Reading a minibinder's interface with SdhE

The binder covers a partly helical, partly looped surface of FAD assembly factor SdhE, from an Alphaproteobacteria bacterium. All structures and binding effects here are computed predictions, with no experimental measurements involved.

Target sequence: MTANDRPDLERRRKRLRYGSWHRGMREVDLVLGRFADAHLDGFGERELDQFERILAHGDPDLYAWICGRQPLPAELDNDVMELIMNFKFAVHGTENK

Starting binder, 73 residues: DLEPGPYLPLKIADGERIDVYRIKEDPNLLYVIYEKNGRVFTAEVPKKEFDKLFDYEYEEFVKKVVEMVLANQ

The target's patch includes helical R11, K14, R15, Y18, G19, E52 and A56, and loop residues H22, R23 and G24. Substitutions are always in the binder, and each design is compared with the baseline, the best design so far.

Problem: Would you expect K52D to destabilise the modelled complex?

Solution: No, predicted stability stays about the same. In the binder's first helix, aspartate keeps lysine's contact with target R11 and adds a salt bridge. The charges match, but bring no clear benefit, so K52 stays.

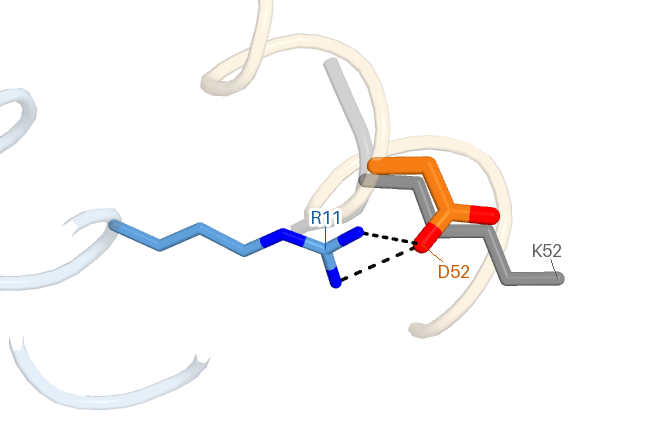
K52D beside target R11, with the old side chain gray, the new one orange and target residues blue, as in all close-ups. Here and below, any dashes link polar atoms that lie close in one sampled model; the text counts only contacts that most of the models share.

Problem: Is F54V positive, negative or null for predicted affinity?

Solution: Strongly negative, most likely. From the first helix, F54 lies against target R11, K14, R15 and Y18. The variant cannot be placed reliably, perhaps because valine is too small to span that surface.

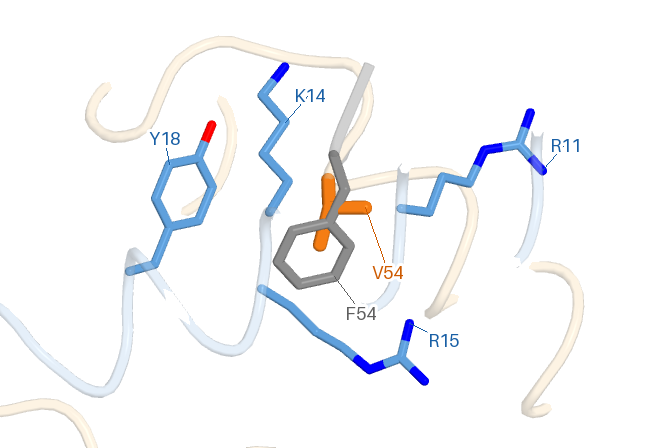
F54V with target R11, K14, R15 and Y18.

Problem: Does K64R give a stronger predicted binder, a weaker one, or no change?

Solution: Stronger, and it becomes the baseline. Neither residue at this second-helix position steadily touches the target, so the effect is presumably indirect. A backbone hydrogen bond to target R15 passes from binder P6 to Y7, and binder L8 eases off target G19. Binder R22 forms a salt bridge with target E52, while approaching the like-charged R15.

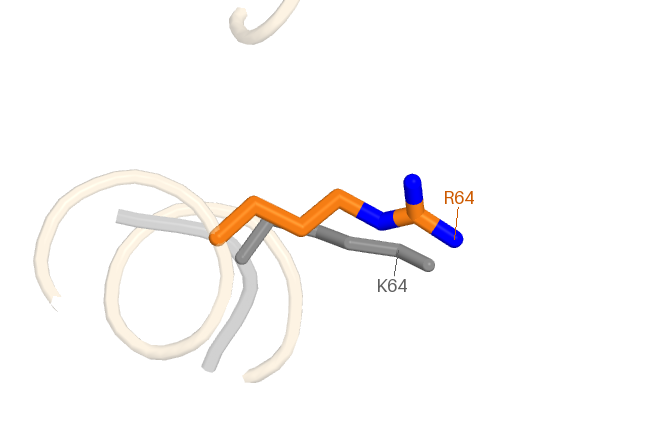
K64R, with no target residue near enough to draw.

Problem: Say we introduce Y7K. Gain, loss or no real change in predicted binding?

Solution: A large loss. In the first strand, lysine keeps tyrosine's backbone hydrogen bond and contact with target R15. However, it replaces a neutral ring with a positive charge beside that arginine, so repulsion is a plausible cause.

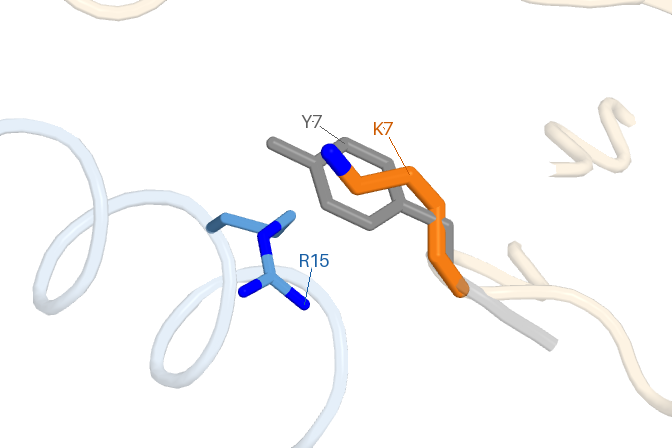
Y7K with target R15.

Problem: Is E35R expected to hold the target more firmly than the baseline?

Solution: No, less firmly. This third-strand position has no lasting target contact either way. The hydrogen bond to target R15 returns from binder Y7 to P6, and binder L10 loses contact with target H22. The charge reversal may act through the binder's own structure.

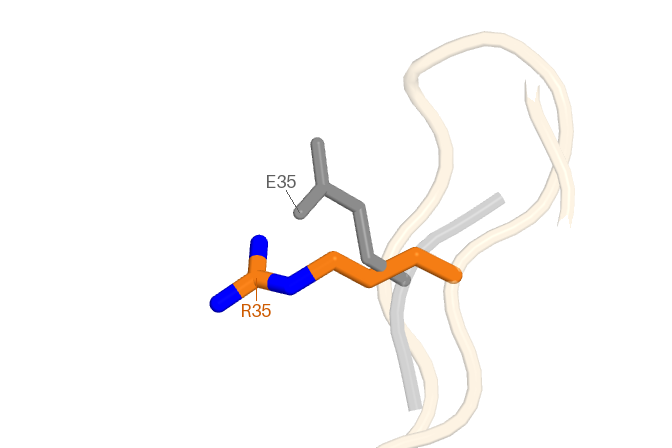
E35R, with no target residue in range.

Problem: Do D14E, E35R and F61L together improve predicted binding?

Solution: No, they are a large step backward. Binder positions 14, in a loop, and 35 stay clear of the target, while second-helix L61 meets target Y18 as phenylalanine did. Binder Y7 loses its hydrogen bond to target R15, and binder R22 its salt bridge with target E52. E35R was unfavorable alone, but the blame here cannot be divided.

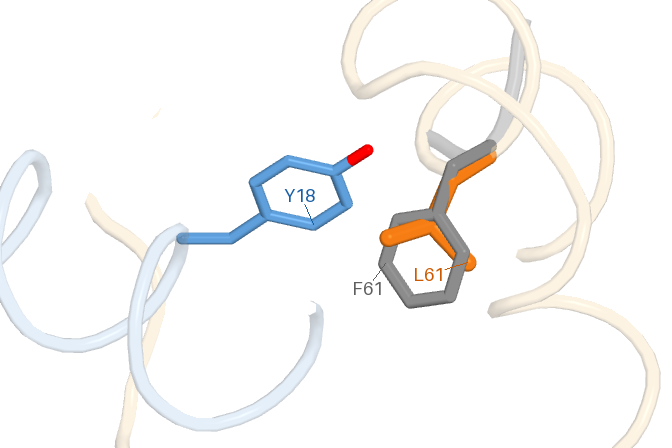
F61L with target Y18.

Problem: Would you expect P9Q, D51E and F61L together to destabilise the modelled complex?

Solution: No, it is likely stabilised, and all three enter the baseline. First-strand position 9 still only grazes target G19 and H22, first-helix position 51 grazes target R11, and L61 keeps the contact with target Y18. Binder P6 now rests on target A56. This design alone cannot show which substitution helps.

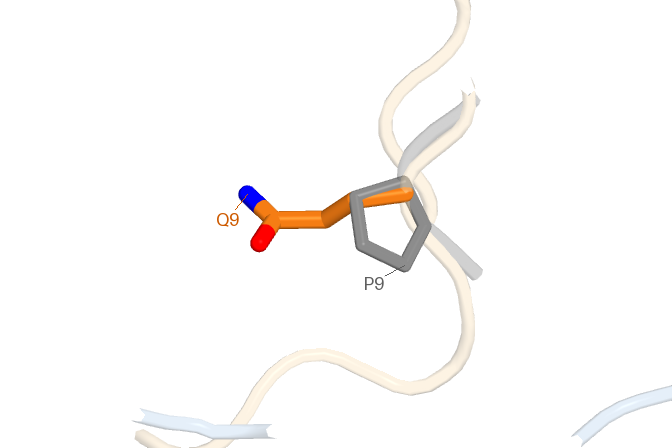
P9Q, with no target residue close enough to show.

Problem: How would you rate L8P for predicted affinity: positive, negative or null?

Solution: Strongly negative, most likely. First-strand L8 only brushes target R15 and G19, yet the variant has no dependable binding arrangement. Proline lacks a backbone NH and restricts the chain, which could distort the strand.

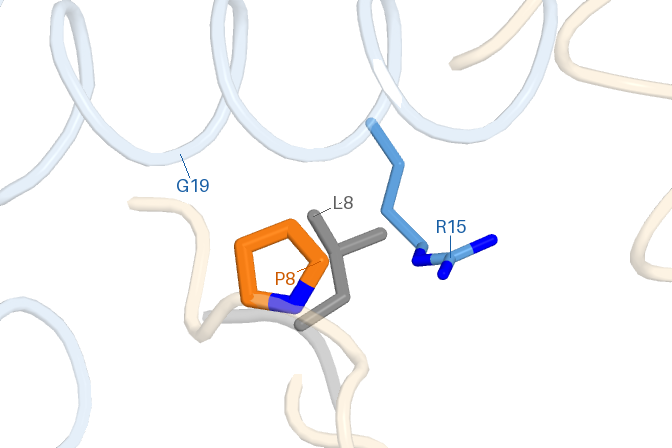
L8P with target R15 and G19.

Problem: Which bin suits Y7E, F54D and Y58H together: stronger predicted binder, weaker, or unchanged?

Solution: Much weaker, with no reliable placement on the target. In the baseline, Y7 meets target R15, F54 spans the target helix, and second-helix Y58 both leans on and hydrogen-bonds to target Y18 and H22. Two acids might seem suited to this basic patch, but losing three large rings probably costs more than charge can repay.

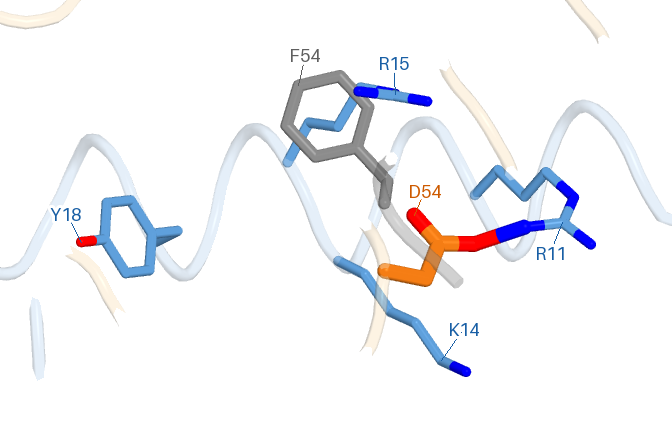
F54D with target R11, K14, R15 and Y18.

Problem: Suppose we combine P6Y, R22V and Y56N. Does predicted binding rise, fall or hold?

Solution: It falls sharply, and the binder's placement becomes uncertain. Loop residue P6 touched target A56, second-strand R22 paired with target E52, and the backbone at loop residue Y56 hydrogen-bonded to target K14 and Y18. Valine cannot form the salt bridge, though either loop substitution could also matter.

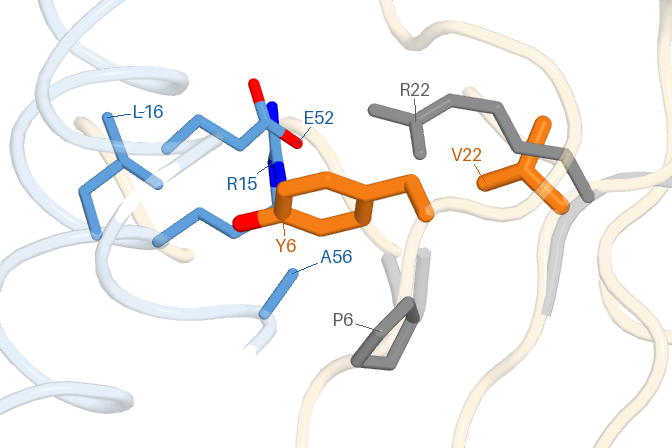
R22V and P6Y, overlaid on the baseline's pose, with target R15, L16, E52 and A56.

Problem: Would F54E grip the target more firmly than the baseline in the model?

Solution: No, far less firmly. Glutamate gains a salt bridge with target R15, still touches R11 and keeps the backbone hydrogen bond to K14. But the ring's packing against target K14, R15 and Y18 goes, as does binder Y56's hydrogen bond to Y18. As with valine, lost aromatic surface seems the likeliest explanation.

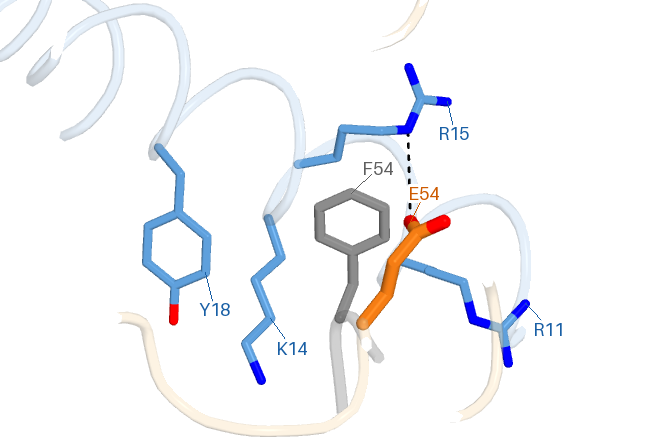
F54E with target R11, K14, R15 and Y18.

Problem: Is Q9P a predicted improvement over the baseline?

Solution: No, it is a big step backward. Both residues merely skim target G19 and H22, and binder E57 even gains a salt bridge with target K14, so contacts do not explain it. This lone reversal does show that the baseline favors glutamine over proline, possibly because it suits the strand's backbone better.

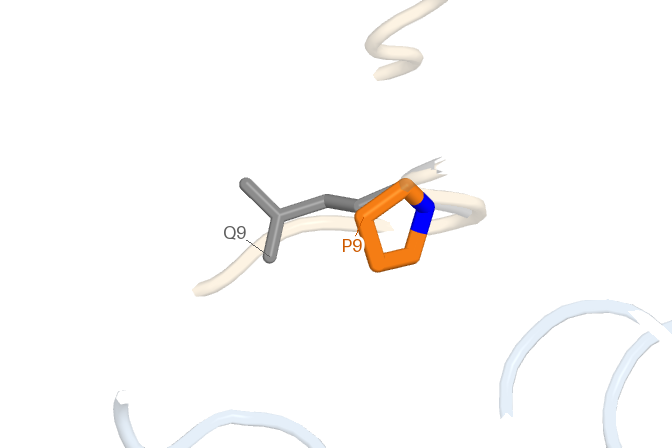
Q9P, with no target residue within drawing distance.

Problem: Should L8Q destabilise the modelled complex?

Solution: Yes, it is likely destabilised. Glutamine settles against target R15 and hydrogen-bonds to its backbone, making more contact than leucine did. Leucine's hydrophobic bulk may matter more, perhaps by supporting the binder's strand.

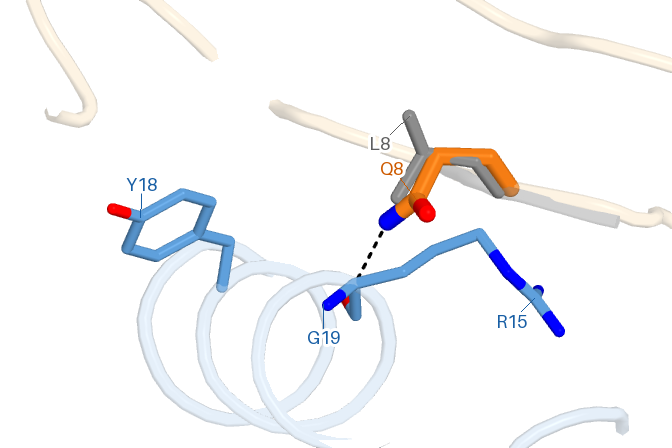
L8Q with target R15, Y18 and G19.

Problem: Taken together, are Y7F, L10P and Y58W positive, negative or null for predicted affinity?

Solution: Strongly negative, most likely. The binder shifts, and all three positions lose steady contact: 7 with target R15, and 10 and 58 with target Y18 and H22. Proline could disrupt the first strand, and tryptophan may fit poorly, but their effects are not separated.

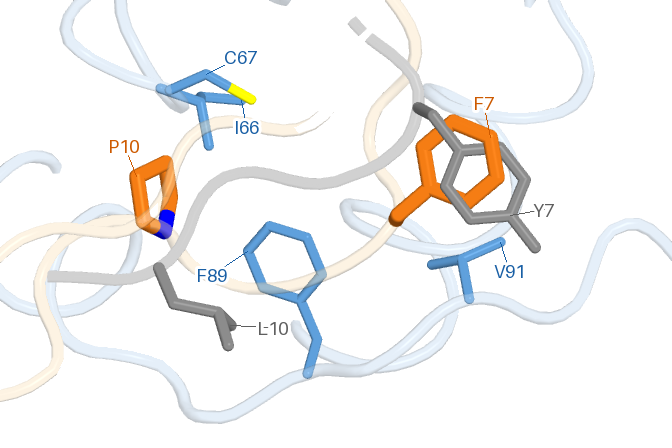
Y7F and L10P, with the baseline overlaid on the variant's pose, and target I66, C67, F89 and V91.

Problem: Where does L8S belong: stronger predicted binder, weaker, or no change?

Solution: Weaker. Serine sits against target R15, which leucine only brushed, but it is small and polar. Like glutamine, it suggests that hydrophobic character counts here.

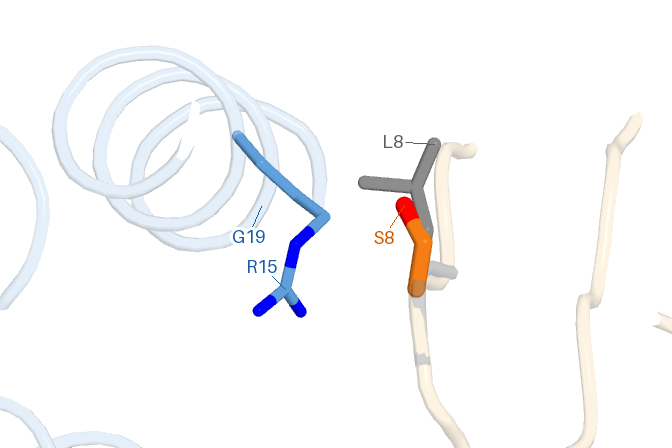
L8S with target R15 and G19.

Problem: Say we make L8K. Is that a predicted gain, a loss or no real change?

Solution: A large loss, with no trustworthy bound position. Lysine gives up leucine's hydrophobic tip and would bring positive charge near target R15. That added penalty could explain why it fares worse than glutamine or serine.

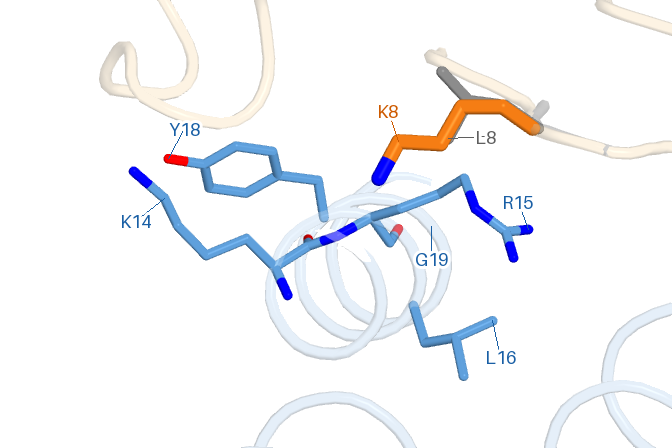
L8K, overlaid on the baseline's pose, with target K14, R15, L16, Y18 and G19.

Problem: Are G5E, K48S and E51D together expected to tighten the hold on the target?

Solution: No, predicted binding is about as firm, so the baseline stays. Loop residue E5 approaches the like-charged target E52, first-helix position 48 remains out of contact, and D51 grazes target R11 as glutamate did. These positions may be tolerant, or their effects may cancel.

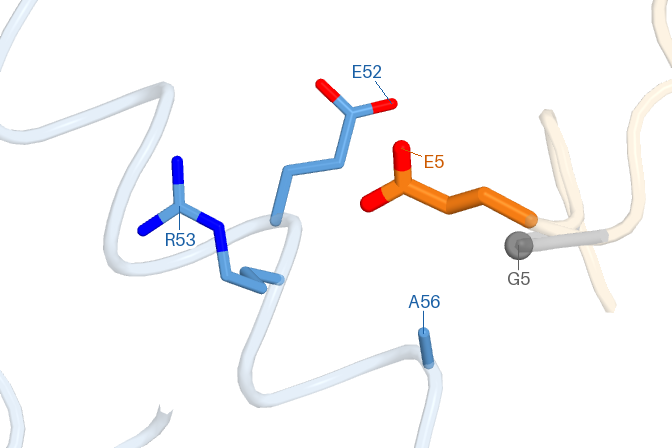
G5E with target E52, R53 and A56.

The best design overall carries P9Q, D51E, F61L and K64R. It is predicted to bind far better than the start, and its interface is modelled with confidence.

Final binder: DLEPGPYLQLKIADGERIDVYRIKEDPNLLYVIYEKNGRVFTAEVPKKEFEKLFDYEYEELVKRVVEMVLANQ

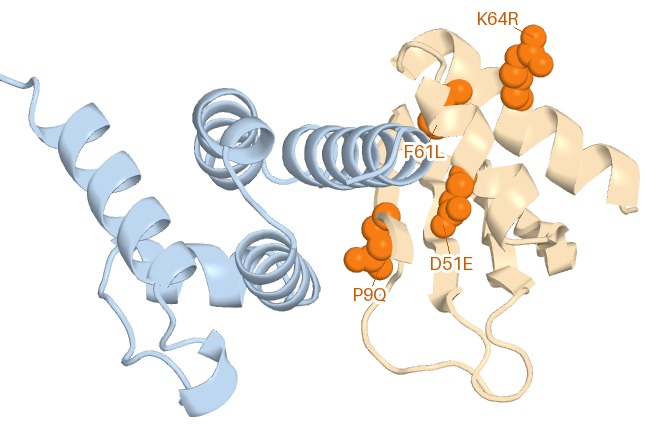
The final complex, with the target pale blue, the binder pale orange and side chains that differ from the start as orange spheres.

For this target, the predictions favor aromatic and hydrophobic cover for its basic helix and neighboring loop. Binder F54 spreads a ring across target R11, K14, R15 and Y18, while binder Y7 supplies a neutral ring at R15. Binder L10 and Y58 meet target Y18 and H22, with binder L61 also on Y18. Backbone hydrogen bonds join binder K11 to target H22 and binder Y56 to target K14 and Y18. Salt bridges link binder D55 to target R11 and binder R22 to target E52. Several of these residues were never changed alone, so their individual worth remains uncertain.

Away from the closest contacts, the predictions favor leucine at binder position 8, glutamine over proline at 9, glutamate over arginine at 35 and arginine over lysine at 64. They argue against proline in the first strand, lysine at 7, polar residues at 8, and trading the ring at 54 for a small or acidic side chain, even when a salt bridge results.